A proline in a loop of ferrous iron transport protein A, a bacterial protein, sits at the middle of this site, its ring lying against two phenylalanines of the starting nanobody. All structures here are computed, and every gain or loss in binding is a prediction, not a measurement.

Target: MSHPAEPIHRDAISPDRVPRAREDHVAEAPVSLASLEVGATARVVSVDAEGPAGRRLQDLGFVPGTLVEVRRRAPLGDPVEFELRGTHLCLRRGEAARIRVRRA

Starting nanobody: QVQLQESGGGLVQAGGSLRLSCAASGTISNIFWMGWYRQAPGKEREFVATIESSGVTFYADSVKGRFTISRDNAKNTVYLQMNSLKPEDTAVYYCAVALRSRPRSPYWGQGTQVTVSS

The predicted pose of the binder on its target:
Amino acid sequence: MSHPAEPIHRDAISPDRVPRAREDHVAEAPVSLASLEVGATARVVSVDAEGPAGRRLQDLGFVPGTLVEVRRRAPLGDPVEFELRGTHLCLRRGEAARIRVRRA
Amino acid sequence: QVQLQESGGGLVQAGGSLRLSCAASGTISNIFWMGWYRQAPGKEREFVATIESSGVTFYADSVKGRFTISRDNAKNTVYLQMNSLKPEDTAVYYCAVALRSRPRSPYWGQGTQVTVSS
């Protein structure tokens, strides 16, 4: 059974059921990219910024659906290095706070 | 270990307003976010709004501009101000709280019914 341990690999206790996909979708709340720990992976939902700041983040590749990984923090804790589409980018925490993501 | 108590639901005419509250109690340390989901009959539970401990808020597109989430940090209480209510907002509204120690496994309240009549 699935129910003792909840990973995807519950063997055939319950065959594939559509409701499980819906529950997975509901379970993930969007959070700010700035809130994630090093090593976390997430997908971009949106950028909550107007004008040049938001355009810049979108031009850097922070657009809906993009997979982002938190790579490391600088020794002073800011900026934070991210990886997306094979590119490494640094953002300050304030910039990353404008990027809404869901954990992957 | 964490108990959530929602209040403020009820019956209201379209165009009206309601304010939901959810108080968290029990063994609470290091809250990541608090928020609201809702579930209409025959539908999946869907995201409505969250507020992170930092104060950052997120809203579902269907409620932006009409709903406002806020939090009283001293009381570990989250609020949802719902304005310009529509019949499609009818649902059971569930409070959820995630701790940083288990960020993908939030605690859920029992829900409060909101019914919006035409």
């Amino acid at each position: 059974m699935s129910h003792p341990a909840e990973p995807i690999h519950r063997d055939a206790i319950s065959p594939d059921r559509v409701p499980r996909a819906r529950e997975d979708h509901v379970a993930e709340a969007p959070v700010s990219l700035a809130s994630l720990e090093v090593g976390a992976t997430a997908r971009v939902v949106s950028v909550d910024a107007e004008g040049p700041a938001g355009r810049r983040l979108q031009d850097l590749g922070f657009v809906p659906g993009t997979l982002v990984e938190v790579r490391r923090r600088a020794p002073l804790g800011d900026p934070v290095e991210f990886e997306l589409r094979g590119t490494h980018l640094c953002l300050r925490r304030g910039e990353a706070a404008r990027i809404r993501v869901r954990r992957a | 270990q964490v108990q959530l108590q929602e209040s403020g639901g009820g019956l209201v005419q379209a165009g009206g307003s309601l304010r939901l509250s959810c108080a968290a109690s029990g063994t609470i340390s290091n809250i990541f976010w608090m928020g609201w989901y809702r579930q209409a009959p025959g539908k999946e539970r869907e995201f409505v709004a969250t507020i992170e401990s930092s104060g950052v808020t997120f809203y579902a597109d269907s409620v932006k501009g009409r709903f406002t989430i806020s939090r009283d940090n001293a009381k570990n209480t989250v609020y949802l101000q719902m304005n310009s209510l529509k019949p499609e907002d009818t649902a059971v509204y569930y409070c959820a709280v995630a701790l940083r120690s288990r960020p993908r496994s939030p605690y859920w309240g029992q829900g409060t019914q909101v019914t919006v009549s035409s």

Numbering runs sequentially along each chain, without an antibody scheme. The proline is P30, within the target's V26 to S32 stretch. The nanobody meets this stretch with framework residues Y37, R45 and F47, with F32 and W33 of CDR1, and with E52 and F58 of CDR2, while CDR3 reaches target E28 and R103. Each step mutates the best design so far, called the reference, and is judged against it.

## Step 1: F58I+A98L

F58I+A98L is predicted to be harmful, so the starting design remains the reference. Binder F58 lies against target P30, V31, S32 and R100, while A98 in CDR3 makes no lasting contact. The variant cannot be placed reliably, and the lost ring cannot be separated from the added bulk.

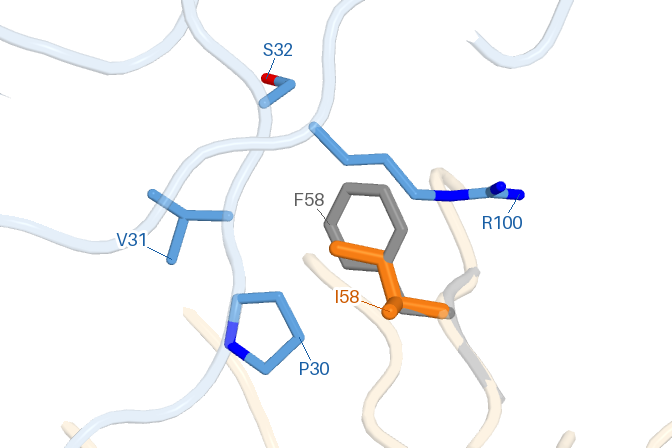
F58I overlaid on the reference pose near target P30, V31, S32 and R100, with the old side chain gray, the new orange and target residues blue. Each close-up shows one of several predicted models, with close polar atoms joined by dashes; some don't hold up in repeat predictions, and the text doesn't count them.

## Step 2: F32L+T50I

The prediction for F32L+T50I is very harmful. Binder F32 rests on target V31 and S35, and T50 in CDR2 only grazes A29 and P30. No dependable pose emerges. Leucine may cover less surface, or isoleucine may crowd the loop.

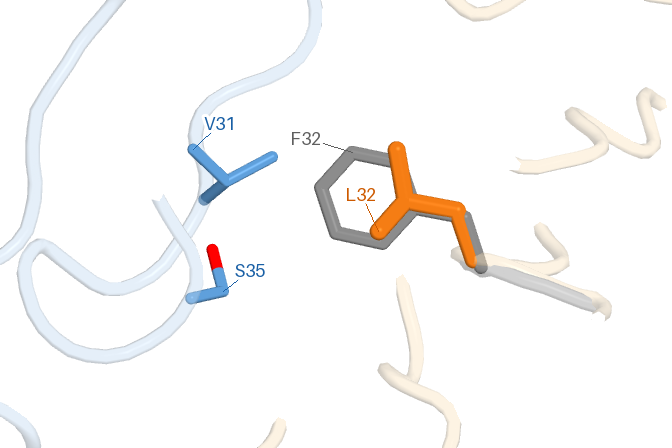
F32L overlaid on the reference pose beside target V31 and S35.

## Step 3: E52T+F58E

E52T+F58E is also expected to do great harm. Binder E52 touches target V31 and hydrogen-bonds to both the backbone and side chain of S32. Threonine may fall short of those bonds, while glutamate at 58 brings charge to a largely nonpolar patch. Neither idea can be checked, since the variant's position is uncertain.

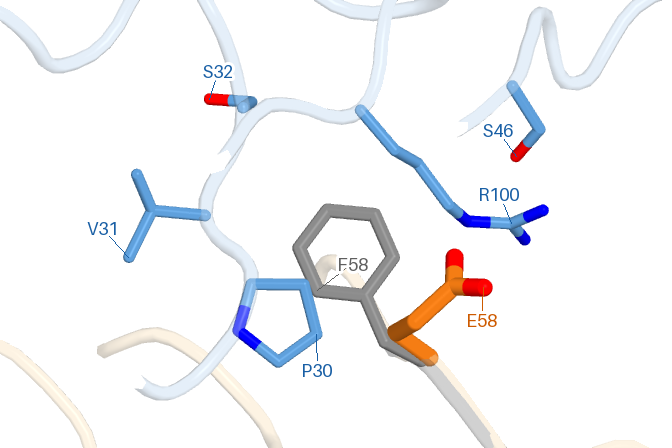
F58E overlaid on the reference pose near target P30, V31, S32 and R100.

## Step 4: F58E

Alone, F58E is predicted to be very harmful, and leaves no convincing pose. Target R100 might offer a salt bridge, but replacing a ring with a carboxylate against P30 and V31 probably costs more than that could repay.

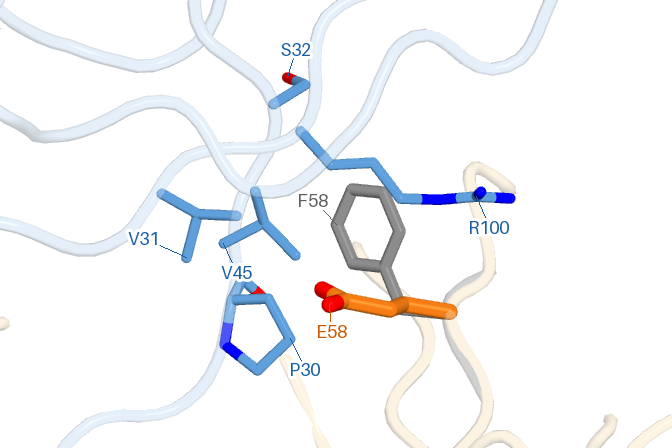
The single F58E mutation on the reference pose, with target P30, V31, S32 and R100.

## Step 5: F58W+R104E

F58W+R104E is computed to be strongly harmful. Tryptophan keeps a ring but may be too large beside target P30 and V31. In CDR3, R104 forms a salt bridge with target E28 and leans on R103, so glutamate would set acid against acid. The complex is poorly defined, and either mutation could be responsible.

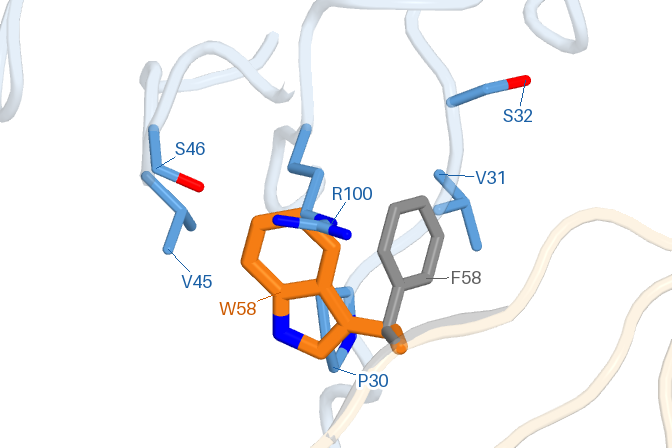
F58W overlaid on the reference pose among target P30, V31, S32 and R100.

## Step 6: R104H

R104H is predicted to be harmful. Histidine is shorter than arginine and mostly neutral, so it probably gives up the salt bridge to target E28, though its own contacts cannot be assigned.

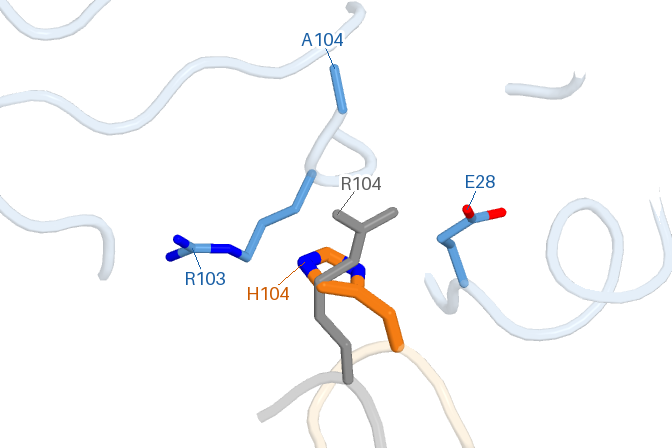
R104H with target E28, R103 and A104.

## Step 7: F58I+S105D

F58I+S105D is predicted to be helpful and becomes the reference. In a shifted pose, I58 keeps target P30, V31 and R100 but leaves S32, and binder E52 no longer touches V31. Position 58 evidently does not require a ring. Neither serine nor aspartate at CDR3 position 105 makes a lasting contact, so the contacts do not explain the gain. The contrast with step 1 suggests that A98L hurts, S105D helps, or both.

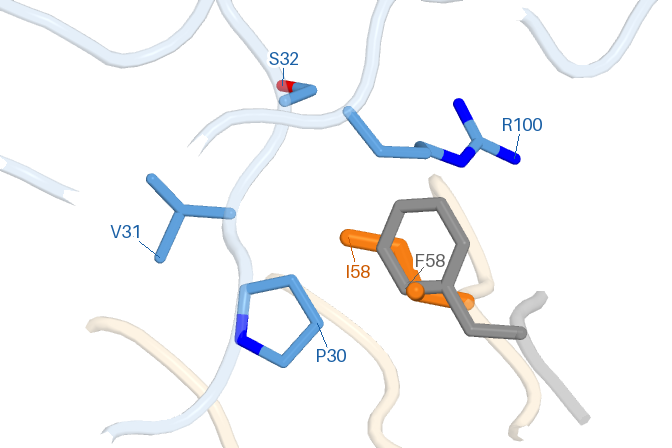
F58I with target P30, V31, S32 and R100.

## Step 8: T50R+E52Q

Great harm is predicted for T50R+E52Q. A long, charged arginine may not fit where threonine just brushes target A29 and P30. Glutamine may also accept the hydrogen bonds from target S32 less well than glutamate. With no settled pose, the blame stays undivided.

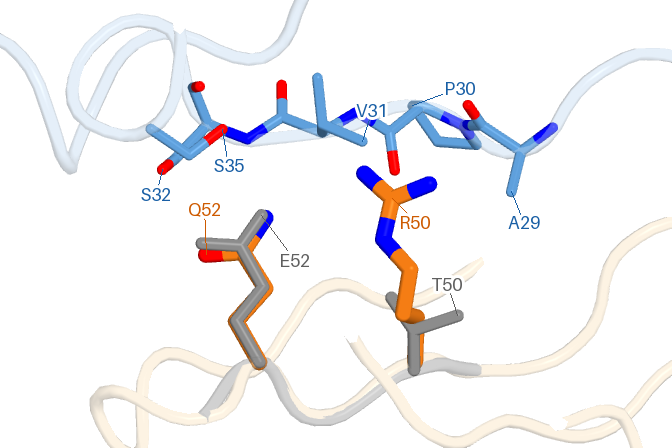
T50R+E52Q overlaid on the reference pose along target A29, P30, V31 and S32.

## Step 9: F32D

F32D is modelled as very harmful, and the nanobody finds no clear seat. Aspartate could in principle hydrogen-bond to target S35, but it likely leaves V31 uncovered and puts a charge beside it.

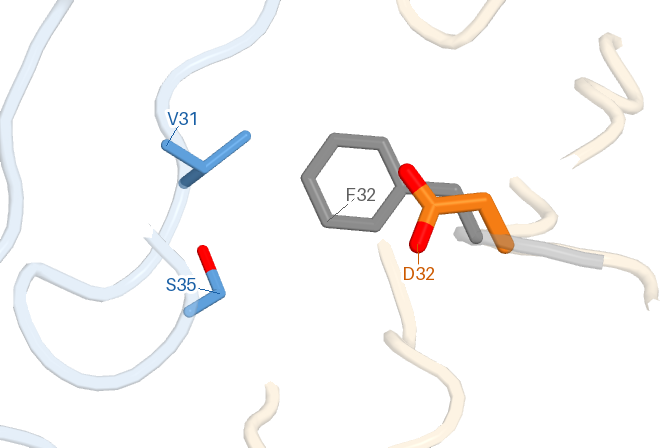
F32D overlaid on the reference pose next to target V31 and S35.

## Step 10: I58N+A98D

I58N+A98D is expected to be severely harmful. The placement is unreliable, but polar asparagine seems a poor substitute for isoleucine against target P30 and V31. Aspartate at 98, where alanine has no steady contact, might separately disturb the base of CDR3.

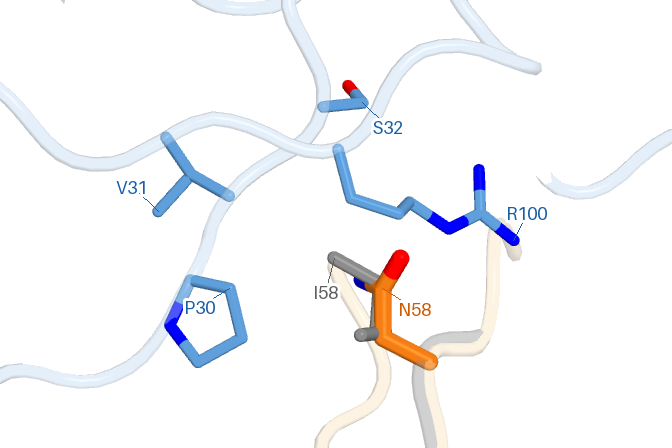
I58N overlaid on the reference pose near target P30, V31, S32 and R100.

## Step 11: T50V+T57Y

Together, T50V+T57Y are predicted to be very harmful. Valine keeps threonine's shape near target A29 and P30 but lacks its hydroxyl. T57 in CDR2 bonds to target R100 through its backbone, which tyrosine could also do. No firm pose results, and the old contacts offer no clear explanation.

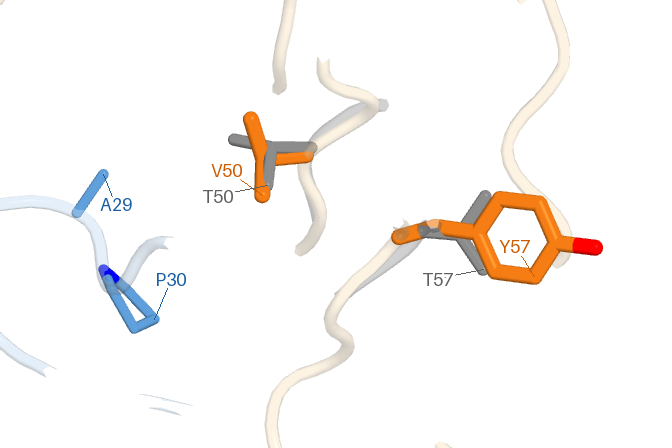
T50V+T57Y overlaid on the reference pose with target A29 and P30.

## Step 12: R104P

R104P does heavy harm in the prediction, leaving the complex ill defined. Proline cannot make arginine's salt bridge to target E28, and its constrained backbone may also reshape CDR3.

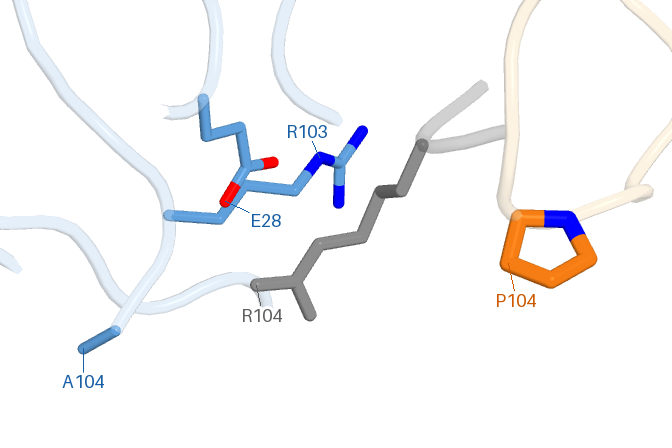
R104P overlaid on the reference pose near target E28, R103 and A104.

## Step 13: E52V

E52V is computed to be very harmful. Valine's side chain cannot replace glutamate's hydrogen bonds to target S32. Although the variant has no trustworthy pose, the result suggests that those bonds anchor CDR2.

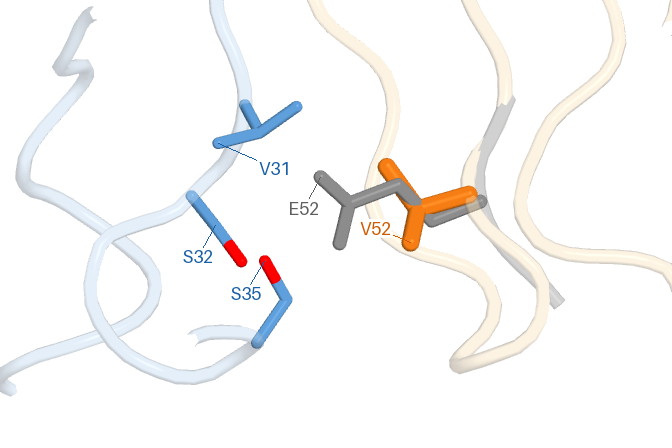
E52V overlaid on the reference pose beside target V31, S32 and S35.

## Step 14: W33I

W33I is predicted to be strongly harmful. The binder's broad indole lies over the small target A29. Isoleucine's contacts are uncertain, but it probably leaves a gap there.

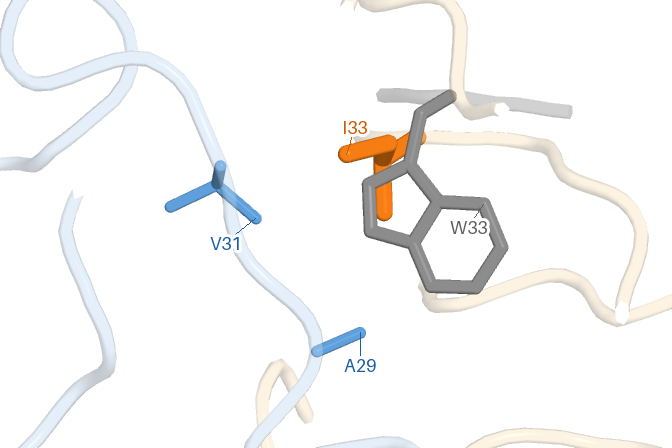
W33I with target A29 and V31.

## Step 15: F32H

F32H is predicted to be helpful and is carried forward. Histidine stays against target V31 and turns the contact with S35 into a hydrogen bond. A compact polar ring seems to serve both neighbours, as aspartate probably cannot. Meanwhile, binder R104 leaves target R103 and bonds to the backbone of A104, which may contribute.

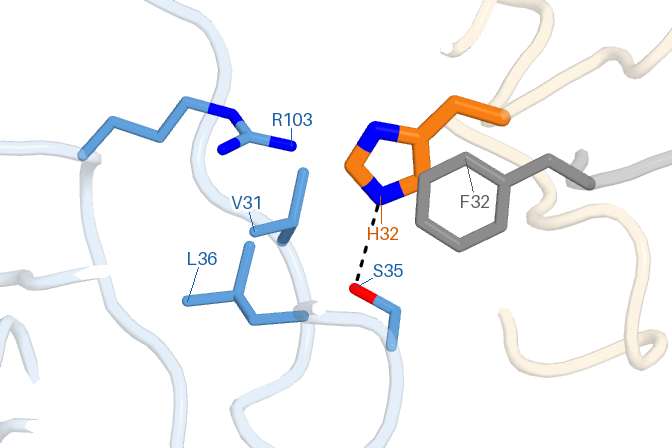
F32H with target V31, S35, L36 and R103.

## Step 16: H32Y+W33L

H32Y+W33L is modelled as very harmful. The pose shifts, with Y32 leaving target V31 and S35 to touch and hydrogen-bond to R103, and L33 meeting V31 instead of A29. Binder R104 regains target R103, but binder R45 loses V26, and binder Y37 and R100 lose their bonds to the target backbone at A27 and S35. The CDR1 pair apparently influences how the whole face sits.

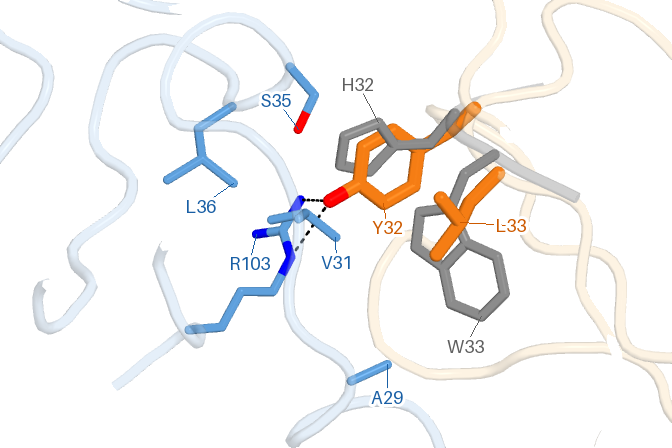
H32Y+W33L with target A29, V31, S35 and R103.

## Step 17: R104K+P106Y

R104K+P106Y is expected to be helpful, and both mutations join the reference. Lysine keeps the bond to the target A104 backbone and lies against E28, though without the salt bridge. Where proline has no lasting contact, Y106 hydrogen-bonds to the target A29 backbone. As the pose shifts, binder T57 makes its backbone bond to target R100, and binder K64 no longer sits near that like charge. The tyrosine's bond is an appealing explanation, but neither mutation is tested alone.

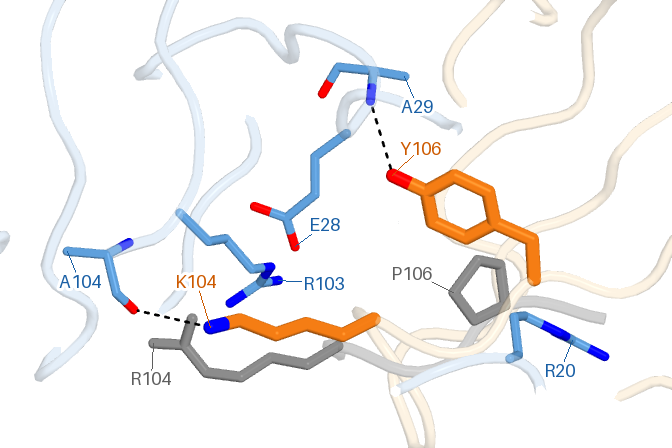
R104K+P106Y with target R20, E28, A29, R103 and A104.

## Step 18: T57Y+Y106N

T57Y+Y106N is predicted to be very harmful. The nanobody adopts a different pose, in which Y57 has lost the bond to target R100 and N106 touches P75 instead of bonding to A29. Asparagine may be too short for that bond, although T57Y also features in the loss at step 11.

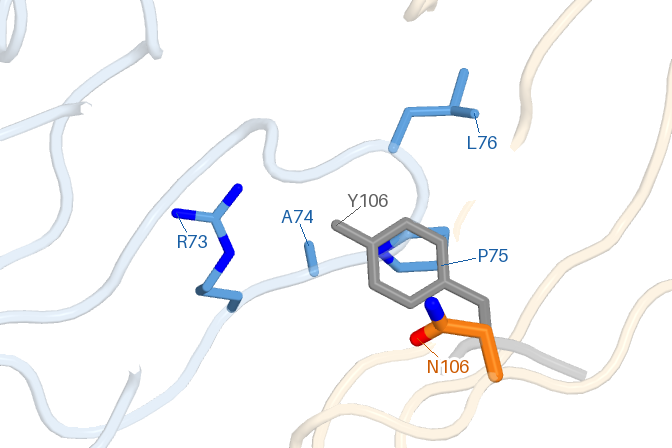
Y106N near target R73, A74, P75 and L76, with the old binder overlaid on the new pose.

## Step 19: V56H+P103D

For V56H+P103D, the computed harm is large. V56 in CDR2 skims target S32, A97 and R100, and P103 in CDR3 rests on R103. The variant binds differently in the model, with neither new residue in steady contact, so aspartate gains no salt bridge to that arginine. Lost proline rigidity or added histidine bulk could be the cause.

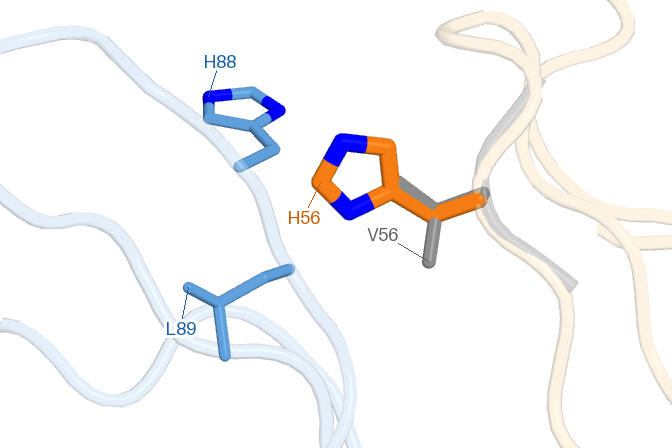
V56H near target H88 and L89, with the old binder overlaid on the new pose.

## The resulting design

The best design is that of step 17, carrying F32H+F58I+R104K+S105D+P106Y. It is predicted to bind far better than the start, with a confidently modelled interface.

Final nanobody: QVQLQESGGGLVQAGGSLRLSCAASGTISNIHWMGWYRQAPGKEREFVATIESSGVTIYADSVKGRFTISRDNAKNTVYLQMNSLKPEDTAVYYCAVALRSRPKDYYWGQGTQVTVSS

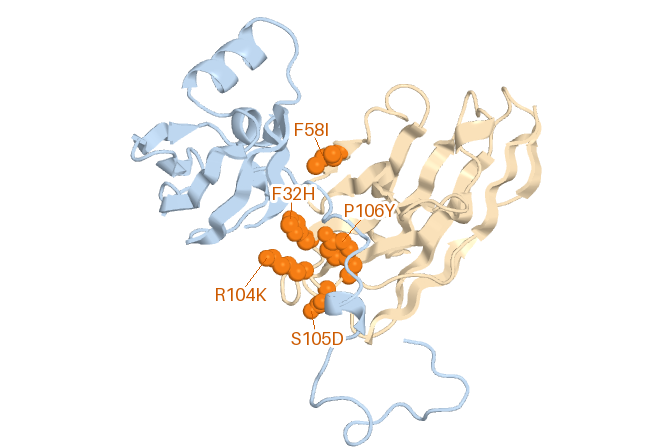
The whole final complex, target pale blue and binder pale orange, with side chains that differ from the start as orange spheres.

## What this target wants

The predictions favor a binder that covers the nonpolar side chains of the target's V26 to S32 loop while hydrogen-bonding to its backbone. Binder W33 and F47 cover A29, F47 and I58 meet P30, and Y37, R45 and W108 surround V26. The backbone bonds come from binder Y37 to A27 and A29, from E52 to S32, and from Y106 to A29. The framework residues are never mutated, so their importance is inferred from contacts alone.

On the binder, the favored side chains are a compact polar ring at 32, tryptophan at 33, glutamate at 52, a medium-sized hydrophobe at 58, a long basic residue at 104 and, alongside lysine there, tyrosine at 106. Single mutations argue against acids at 32 or 58, isoleucine at 33, valine at 52, and histidine or proline at 104. The predictions also favor leaving binder T50, V56, T57, A98 and P103 alone, though that evidence comes only from paired mutations.